A binder at this site on a Post-SET domain-containing protein from Planctomycetia has to handle charge and grease side by side. Acidic side chains and arginines lie among small hydrophobic residues and exposed backbone, spread over strands and loops, so covering the nonpolar parts risks burying a polar group without a partner. The binder is a nanobody (VHH), and numbering runs sequentially along each chain rather than by an antibody scheme. All structures and binding effects here are computed predictions, not experimental findings.

Target sequence: MRIYPRHLPVIADEPQAEEFRVIDVDDHRGQGVEVLRRFAAGELLFRMNGVLRDYVTQYTLQVGPNEHLDDPYVGGKVLHCCDPNSMLEPRTRCYIAVRDIEPGELLTMDYDLTEDYLFKAFECRCGADNCRGYVAGRLAEVPAVANA

Starting nanobody: QVQLVESGGGLVQAGGSLRLSCAASGRTSSISTMGWFRQAPGKEREFVAAIRWISGSTYYADSVKGRFTISRDNAKNTVYLQMNSLKPEDTAVYYCAAAENIFKPVLAPGSYDYWGQGTQVTVSS

This is the structural model for those sequences.
Amino acid sequence: MRIYPRHLPVIADEPQAEEFRVIDVDDHRGQGVEVLRRFAAGELLFRMNGVLRDYVTQYTLQVGPNEHLDDPYVGGKVLHCCDPNSMLEPRTRCYIAVRDIEPGELLTMDYDLTEDYLFKAFECRCGADNCRGYVAGRLAEVPAVANA
Amino acid sequence: QVQLVESGGGLVQAGGSLRLSCAASGRTSSISTMGWFRQAPGKEREFVAAIRWISGSTYYADSVKGRFTISRDNAKNTVYLQMNSLKPEDTAVYYCAAAENIFKPVLAPGSYDYWGQGTQVTVSS
Repeated sequence: MRIYPRHLPVIADEPQAEEFRVIDVDDHRGQGVEVLRRFAAGELLFRMNGVLRDYVTQYTLQVGPNEHLDDPYVGGKVLHCCDPNSMLEPRTRCYIAVRDIEPGELLTMDYDLTEDYLFKAFECRCGADNCRGYVAGRLAEVPAVANA
Repeated sequence: QVQLVESGGGLVQAGGSLRLSCAASGRTSSISTMGWFRQAPGKEREFVAAIRWISGSTYYADSVKGRFTISRDNAKNTVYLQMNSLKPEDTAVYYCAAAENIFKPVLAPGSYDYWGQGTQVTVSS
């Protein structure tokens, strides 16, 4: 069953409701994408749909220089983790599992691997051993408090 | 700084029902998920059920699906496990657990930061 709204064209490898769902996570993070079946490392998760923009919004993912795919339905709701279980491949606009993912896990990606600048930088509380503490995009300056 | 207190355990005949409760106190605003695990003598602790605090999404071990129901009362910081159609195989100490990190696997005991003392459930045949 399709997750994307009916007015968007159907695309290959789009997310299905049997495999993923959007859930409320908490007040700080808002929403996230939950996995409903097992995926193996290296497996295709889904291809993003959306509108290509030359500016950043809360739900864009950068797919090239000044190219931001605005997906407020699924792909733009994948949360950040400094030790993520998935990655976004910008050329294909596909999420790929980087390790085995179990049902009930939230999908995560490292925003600093794709995003020059985030719509809103944030203090990171992902809990990973390598957590950077602050995430703003790969070209953004780290606040002085984070370097103290 | 979260304390969990289970109640509702006891002795019941096969086919019967029990309702377990777990009251959370302390810094409960940090909780993302609450769950139930069980451990029979000589066996490893196994997942039973979990519920995400905000979304209300529920998760069940295959062995209990259709028989057990997890629910929550956020105003009381309490989760419940309604156990119906109980079998002798359900005999175990049942532990309430709470997790702070939303990114850890819901089914894994290592994801949970706080544990209750456990409550005994005994199902006689």

At the start, the binder's CDR2 places Arg52, Ile54 and Tyr59 against the target's Ile23 to Asp26 stretch, Glu34 and Gly104. From CDR3, Asn101, Ile102, Phe103 and Pro105 meet a neighbouring surface that includes the target's Val25, Arg29, Glu105, Leu106 and Cys126. Each mutant is made from the running best and compared with it.

## Tyr59→His

After Tyr59→His in CDR2, the binder is predicted to bind much more tightly. Like the tyrosine, histidine hydrogen-bonds to the target's Glu34 and packs against Glu34 and Gly104. The gains come nearby: the binder's Arg52 adds a salt bridge to Glu34 and a contact with the target's Leu106, and the binder's Ser57 now hydrogen-bonds to Glu34. The smaller side chain may give these neighbours room to reach the carboxylate. His59 is carried forward.

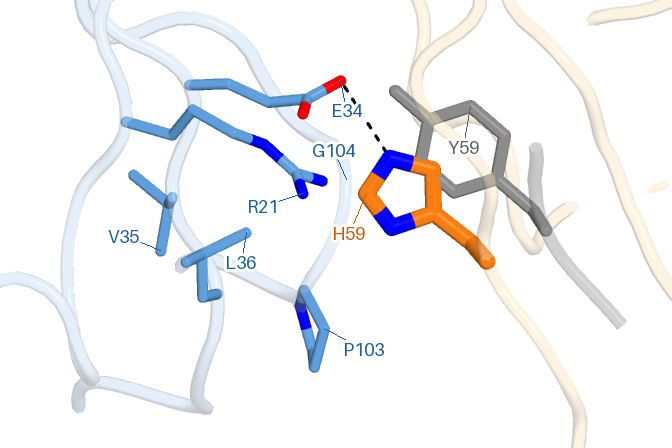
Tyr59→His near the target's Glu34 and Gly104, with the old side chain gray, the new one orange and target residues blue. Dashes in these pictures mark polar contacts in a single prediction; the text counts only contacts that most of the models share.

## Pro105→Ala

The Pro105→Ala mutant is predicted to bind less tightly than the running best. Alanine keeps this CDR3 position against the target's Glu105, and the binder's Leu107 even picks up the target's Pro103. The contacts do not explain the drop, though proline's ring may help hold the loop in shape. Pro105 stays.

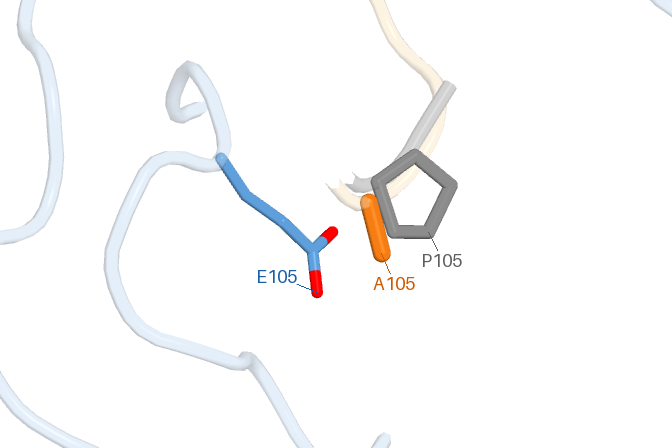
Pro105→Ala beside the target's Glu105.

## Asn101→Ser

For Asn101→Ser, predicted binding is sharply down. Asparagine hydrogen-bonds from CDR3 to the backbone of the target's Cys126, whereas serine makes no lasting contact. The binder's Phe103 also comes away from the target's Leu106. Serine is probably too short to reach the backbone, and losing that tether may unsettle the adjacent packing. Asn101 is retained.

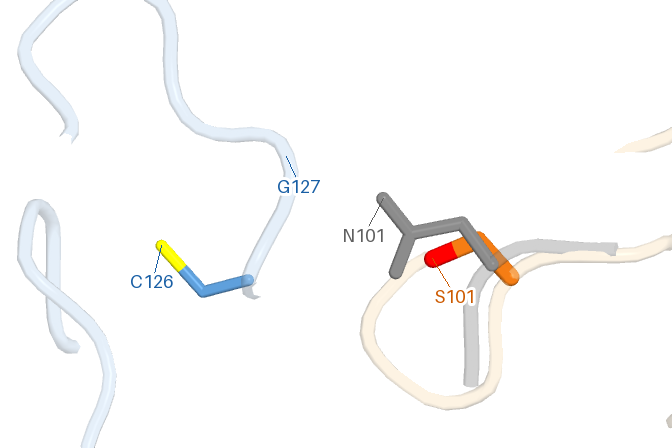
Asn101→Ser near the target's Cys126 and Gly127.

## Ser57→Met

Our model estimates that Ser57→Met greatly diminishes binding. The serine hydroxyl in CDR2 hydrogen-bonds to the target's Glu34; with methionine, the binder cannot be placed reliably on the target. A long, nonpolar side chain offers the carboxylate no hydrogen bond and may crowd its other partners. The swap is dropped.

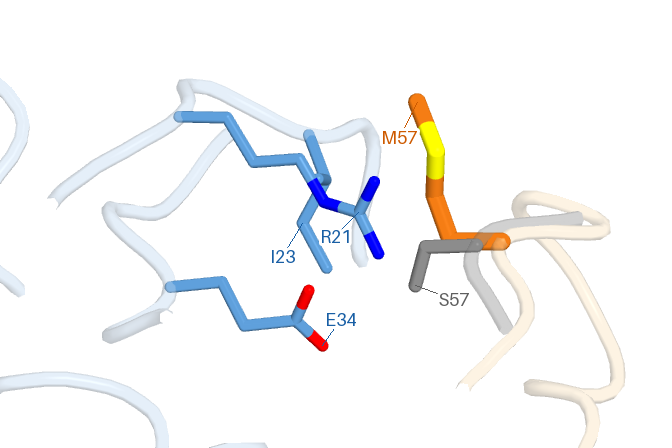
Ser57→Met with the target's Arg21, Ile23 and Glu34.

## Arg52→Glu and Ile54→Leu

In simulations of the complex, the mutant with Arg52→Glu and Ile54→Leu binds far less favorably than the running best, and its position is uncertain. The binder's Arg52 normally pairs with the target's Glu34, hydrogen-bonds to the Gly104 backbone and leans on Leu106, while its Ile54 lies along the target's Asp24, Val25 and Asp26. Glutamate would bring like charges together, and leucine branches differently from isoleucine. Their shares of the loss cannot be separated, and neither is kept.

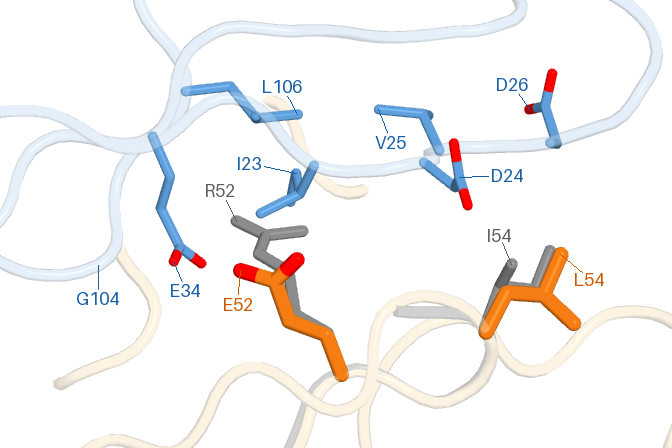
Arg52→Glu and Ile54→Leu laid onto the earlier design's pose, near the target's Asp24, Val25, Asp26 and Glu34.

## Arg52→Gln

Carrying Arg52→Gln, the binder is expected to be much weaker than the running best. No dependable arrangement of the complex emerges. Glutamine can donate hydrogen bonds, but it is shorter and neutral, so it cannot replace the salt bridge to the target's Glu34. Simply avoiding repulsion appears insufficient here, and Arg52 stays.

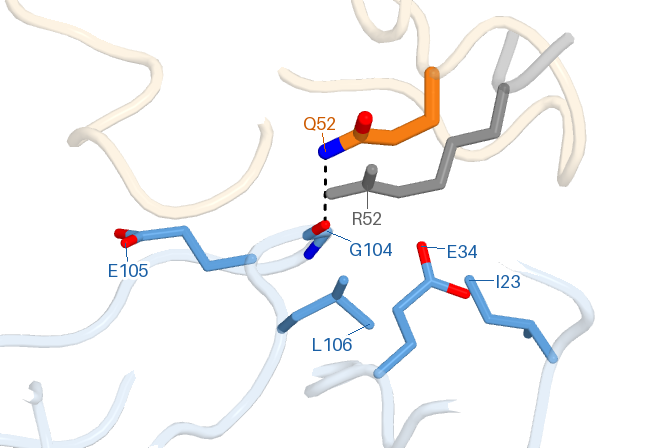
Arg52→Gln near the target's Glu34, Gly104 and Leu106.

## Arg52→Gly and Ile102→Ser

After Arg52→Gly and Ile102→Ser, the binder is expected to bind far more loosely, with no well-defined placement. Glycine removes the side chain that links the target's Glu34 and Gly104. In CDR3, a small polar serine replaces the isoleucine that covers the target's Val25, Arg29 and Leu106. Losing arginine could be enough, so this says little about serine alone. Both swaps are discarded.

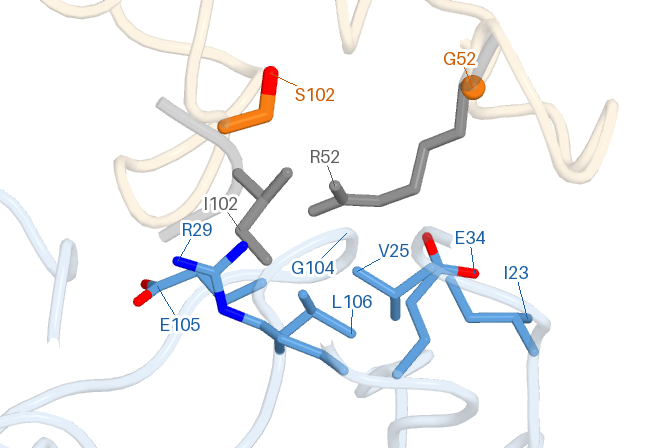
Arg52→Gly and Ile102→Ser laid onto the earlier design's pose, with the target's Val25, Arg29, Glu34 and Leu106.

## His59→Leu

The His59→Leu mutant is predicted to bind about as tightly as the running best. Leucine gives up the hydrogen bond to the target's Glu34 and the packing on Glu34 and Gly104, touching the target's Pro103 instead. That hydrogen bond therefore seems replaceable, which fits the idea that histidine's advantage over tyrosine lies in its smaller size. With no clear gain, His59 remains.

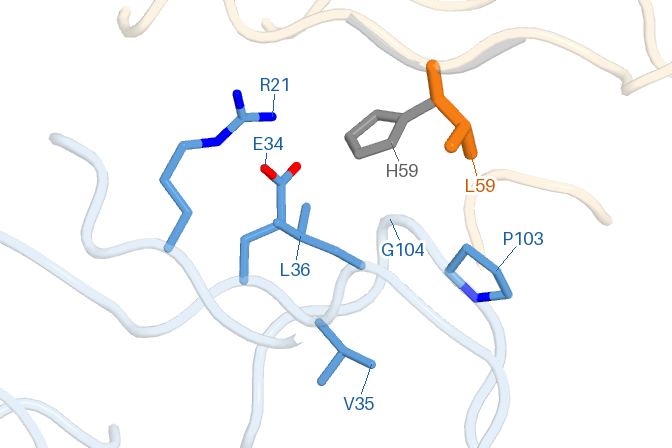
His59→Leu among the target's Glu34, Pro103 and Gly104.

## Arg52→Asn and Ile54→Asp

With Arg52→Asn and Ile54→Asp, computed binding is steeply down, and the binder finds no convincing seat. Asparagine lacks the charge and reach that arginine brings to the target's Glu34. Aspartate would replace nonpolar packing with a negative charge beside the target's Asp24 and Asp26. Either could be costly, and the running best is unchanged.

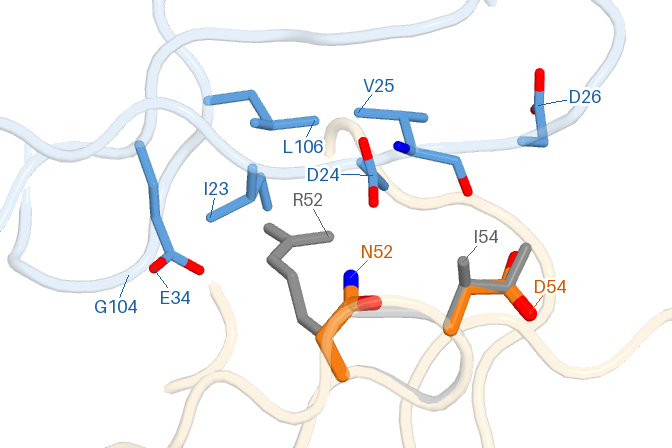
Arg52→Asn and Ile54→Asp laid onto the earlier design's pose, near the target's Asp24, Asp26, Glu34 and Gly104.

## Ser57→Asp

Our model estimates that Ser57→Asp weakens binding severely, leaving the geometry of the complex unresolved. Aspartate is compact and polar, but it replaces a hydrogen-bond donor with a carboxylate that would repel the target's Glu34. Like methionine, it lacks the hydroxyl this spot seems to favor. Ser57 is retained.

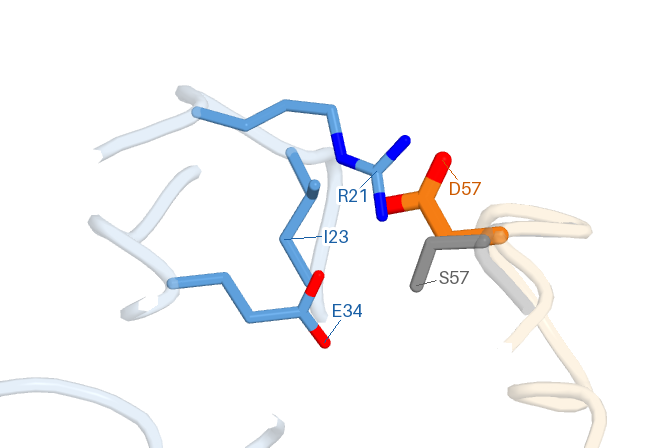
Ser57→Asp with the target's Arg21, Ile23 and Glu34.

## Ile54→Asn and Ile102→Leu

In simulations, the mutant with Ile54→Asn and Ile102→Leu binds much less favorably than the running best. Asparagine packs on the target's Val25 and hydrogen-bonds to its backbone, but loses isoleucine's contacts with Asp24 and Asp26. Leucine keeps the same target partners at position 102: Val25, Arg29 and Leu106. The visible change is at the binder's position 54, although leucine could also fit less well. Neither swap goes forward.

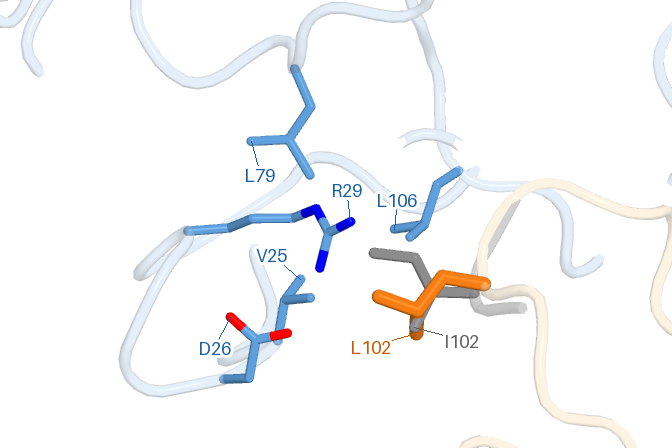
Ile102→Leu against the target's Val25, Arg29 and Leu106.

## Ile102→Pro

Carrying Ile102→Pro, the binder is predicted to be stronger than the running best. Proline still rests on the target's Val25 and Arg29 but no longer reaches Leu106. The binder's Phe103 gains the target's Cys81, while its Ile54 loses the target's Asp26. These exchanges give no obvious reason for the gain; proline may stiffen CDR3 in a shape suited to the site. Pro102 joins the running best.

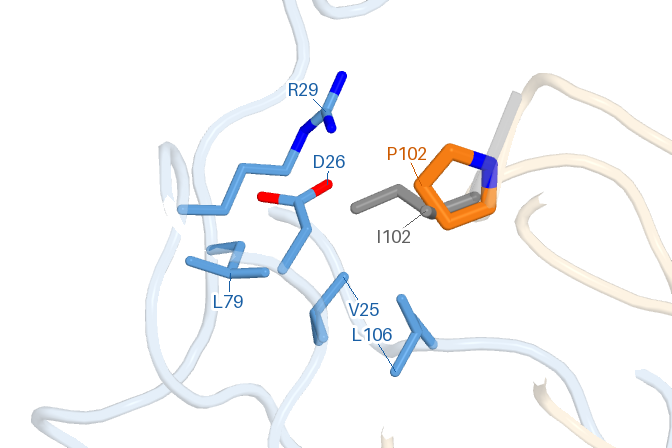
Ile102→Pro near the target's Val25, Arg29 and Leu106.

## Ile54→Asn

After Ile54→Asn alone, the binder is predicted to bind more loosely. Isoleucine now packs on the target's Asp24 and Val25. Asparagine keeps Val25 and adds a hydrogen bond to its backbone, but lets go of Asp24. The new bond apparently does not repay the lost packing and the cost of stripping water from an amide. Ile54 stays.

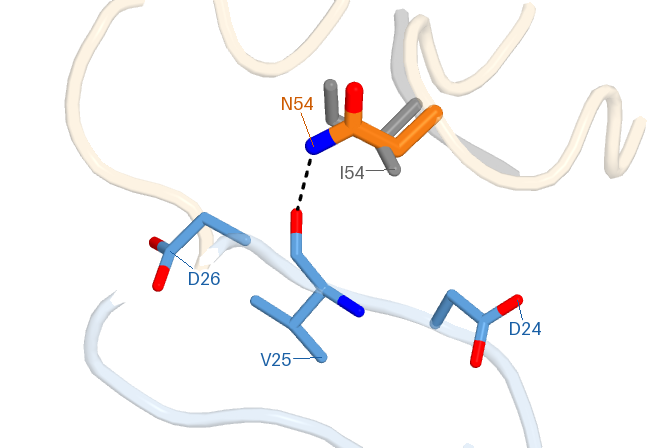
Ile54→Asn along the target's Asp24, Val25 and Asp26.

## Ser29→Phe and Phe103→Leu

The mutant with Ser29→Phe and Phe103→Leu is predicted to bind more tightly than the running best. The binder's position 29, in CDR1, has no steady hold on the target before or after. In CDR3, leucine keeps phenylalanine's contacts with the target's Leu106, Thr108 and Cys126 while giving up Arg29, Leu79 and Cys81. The binder's Ile54 also shifts, trading the target's Val25 for Asp26.

The contacts alone do not account for the improvement. Leucine may sit more comfortably, or Phe29 may act indirectly on the binder's loops. Neither swap is tested separately, and both are carried forward.

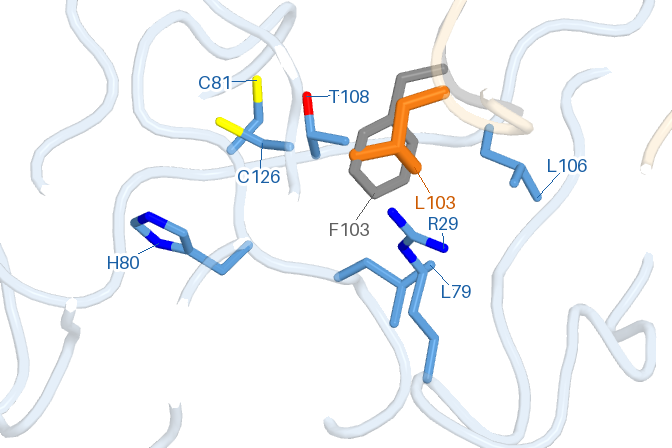
Phe103→Leu with the target's Arg29, Leu79, Cys81, Leu106, Thr108 and Cys126.

## Arg52→Asn

For Arg52→Asn on its own, predicted binding is far down, and no trustworthy placement is found. A short, neutral amide is unlikely to span the target's Glu34, Gly104 and Leu106 as arginine does. Together with the glutamine result, this points to a need for length and positive charge. Arg52 remains.

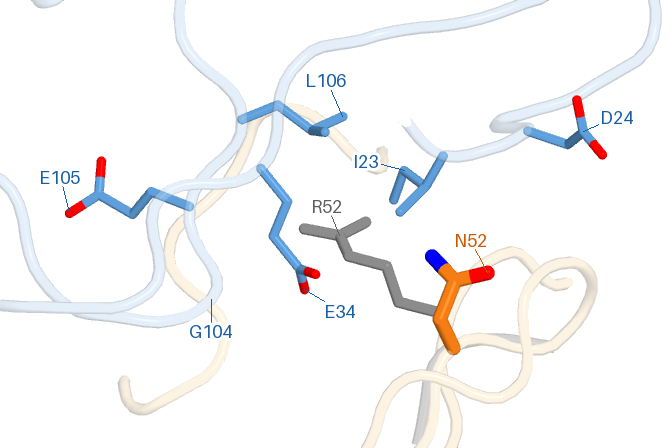
Arg52→Asn near the target's Glu34, Gly104 and Leu106.

## Ile54→Asn and Pro102→Ile

Our model estimates that Ile54→Asn with Pro102→Ile strongly diminishes binding. Asparagine exchanges packing on the target's Asp24 and Asp26 for a hydrogen bond to the Val25 backbone. Isoleucine at 102 keeps the target's Val25 and trades Arg29 for Leu106, which the binder's Arg52 stops touching. Earlier single-swap comparisons favor Ile54 and Pro102, so both changes plausibly contribute. Neither is adopted.

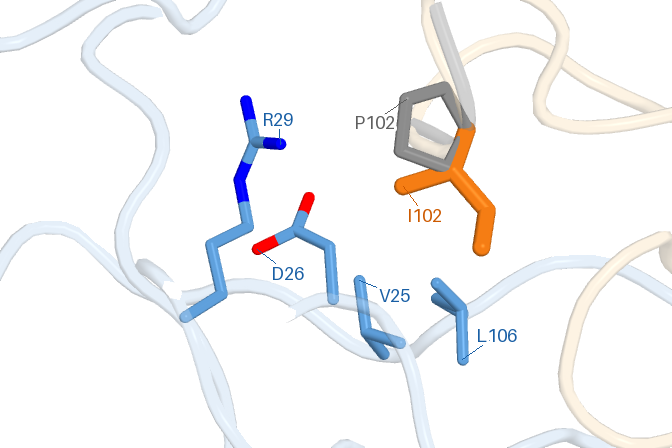
Pro102→Ile near the target's Val25, Arg29 and Leu106.

## Ser57→Ile and Asn101→Lys

In simulations, the mutant with Ser57→Ile and Asn101→Lys binds far less favorably than the running best and has no settled position. Isoleucine cannot hydrogen-bond to the target's Glu34, and the long, flexible lysine may miss the Cys126 backbone that asparagine holds. Both positions have already looked sensitive, so the loss cannot be assigned to either. The pair is dropped.

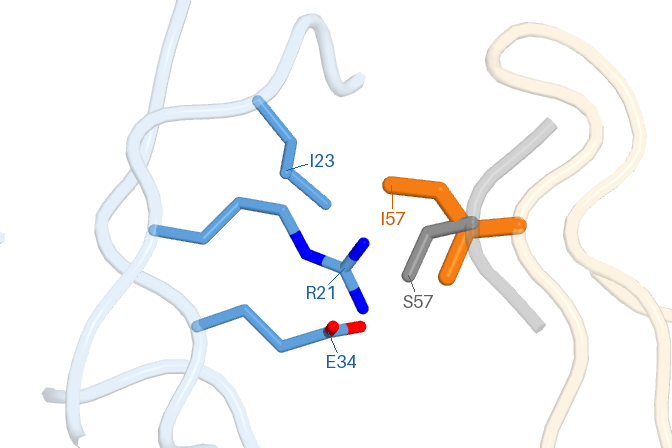
Ser57→Ile with the target's Arg21, Ile23 and Glu34.

## The resulting design

The best design overall carries Ser29→Phe, Tyr59→His, Ile102→Pro and Phe103→Leu. It is predicted to bind much more strongly than the starting nanobody, with a confidently modelled interface.

Final nanobody: QVQLVESGGGLVQAGGSLRLSCAASGRTFSISTMGWFRQAPGKEREFVAAIRWISGSTHYADSVKGRFTISRDNAKNTVYLQMNSLKPEDTAVYYCAAAENPLKPVLAPGSYDYWGQGTQVTVSS

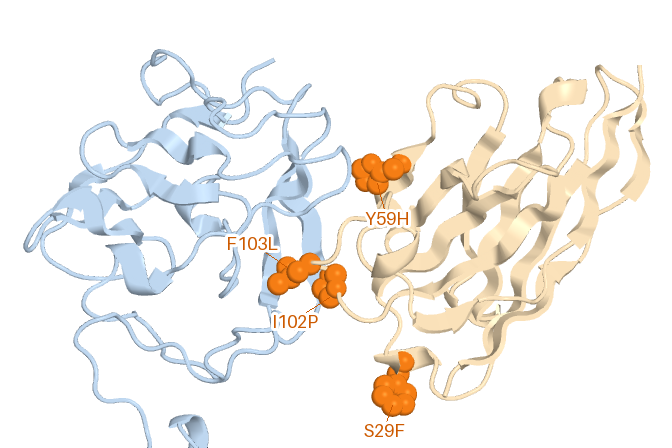
The whole final complex, with the target pale blue, the binder pale orange and the side chains that differ from the start as orange spheres.

## What this target wants

The predictions favor a CDR2 organized around the target's Glu34. The binder's Arg52 supplies a long, positive side chain that also reaches the target's Gly104 backbone, and Ser57 supplies a small hydroxyl. At the binder's position 59, histidine and leucine do about equally well, suggesting that being smaller than tyrosine matters more than hydrogen bonding. Position 54 prefers isoleucine's packing along the target's Asp24 to Asp26 stretch over asparagine's backbone hydrogen bond.

In CDR3, the predictions favor Asn101 as a tether to the target's Cys126 backbone, Pro102 against the target's Val25 and Arg29, and Pro105 against the target's Glu105. The binder's position 103 presents a hydrophobic side chain to the target's Leu106, Thr108 and Cys126, with leucine supported only in combination with the binder's Phe29.

The models argue against shortening or neutralizing the binder's Arg52, putting acid or nonpolar bulk at 57, trimming Asn101 to serine, and giving up either CDR3 proline. They also caution against judging a swap by added contacts alone, since a new hydrogen bond can accompany weaker predicted binding and a smaller side chain can accompany stronger.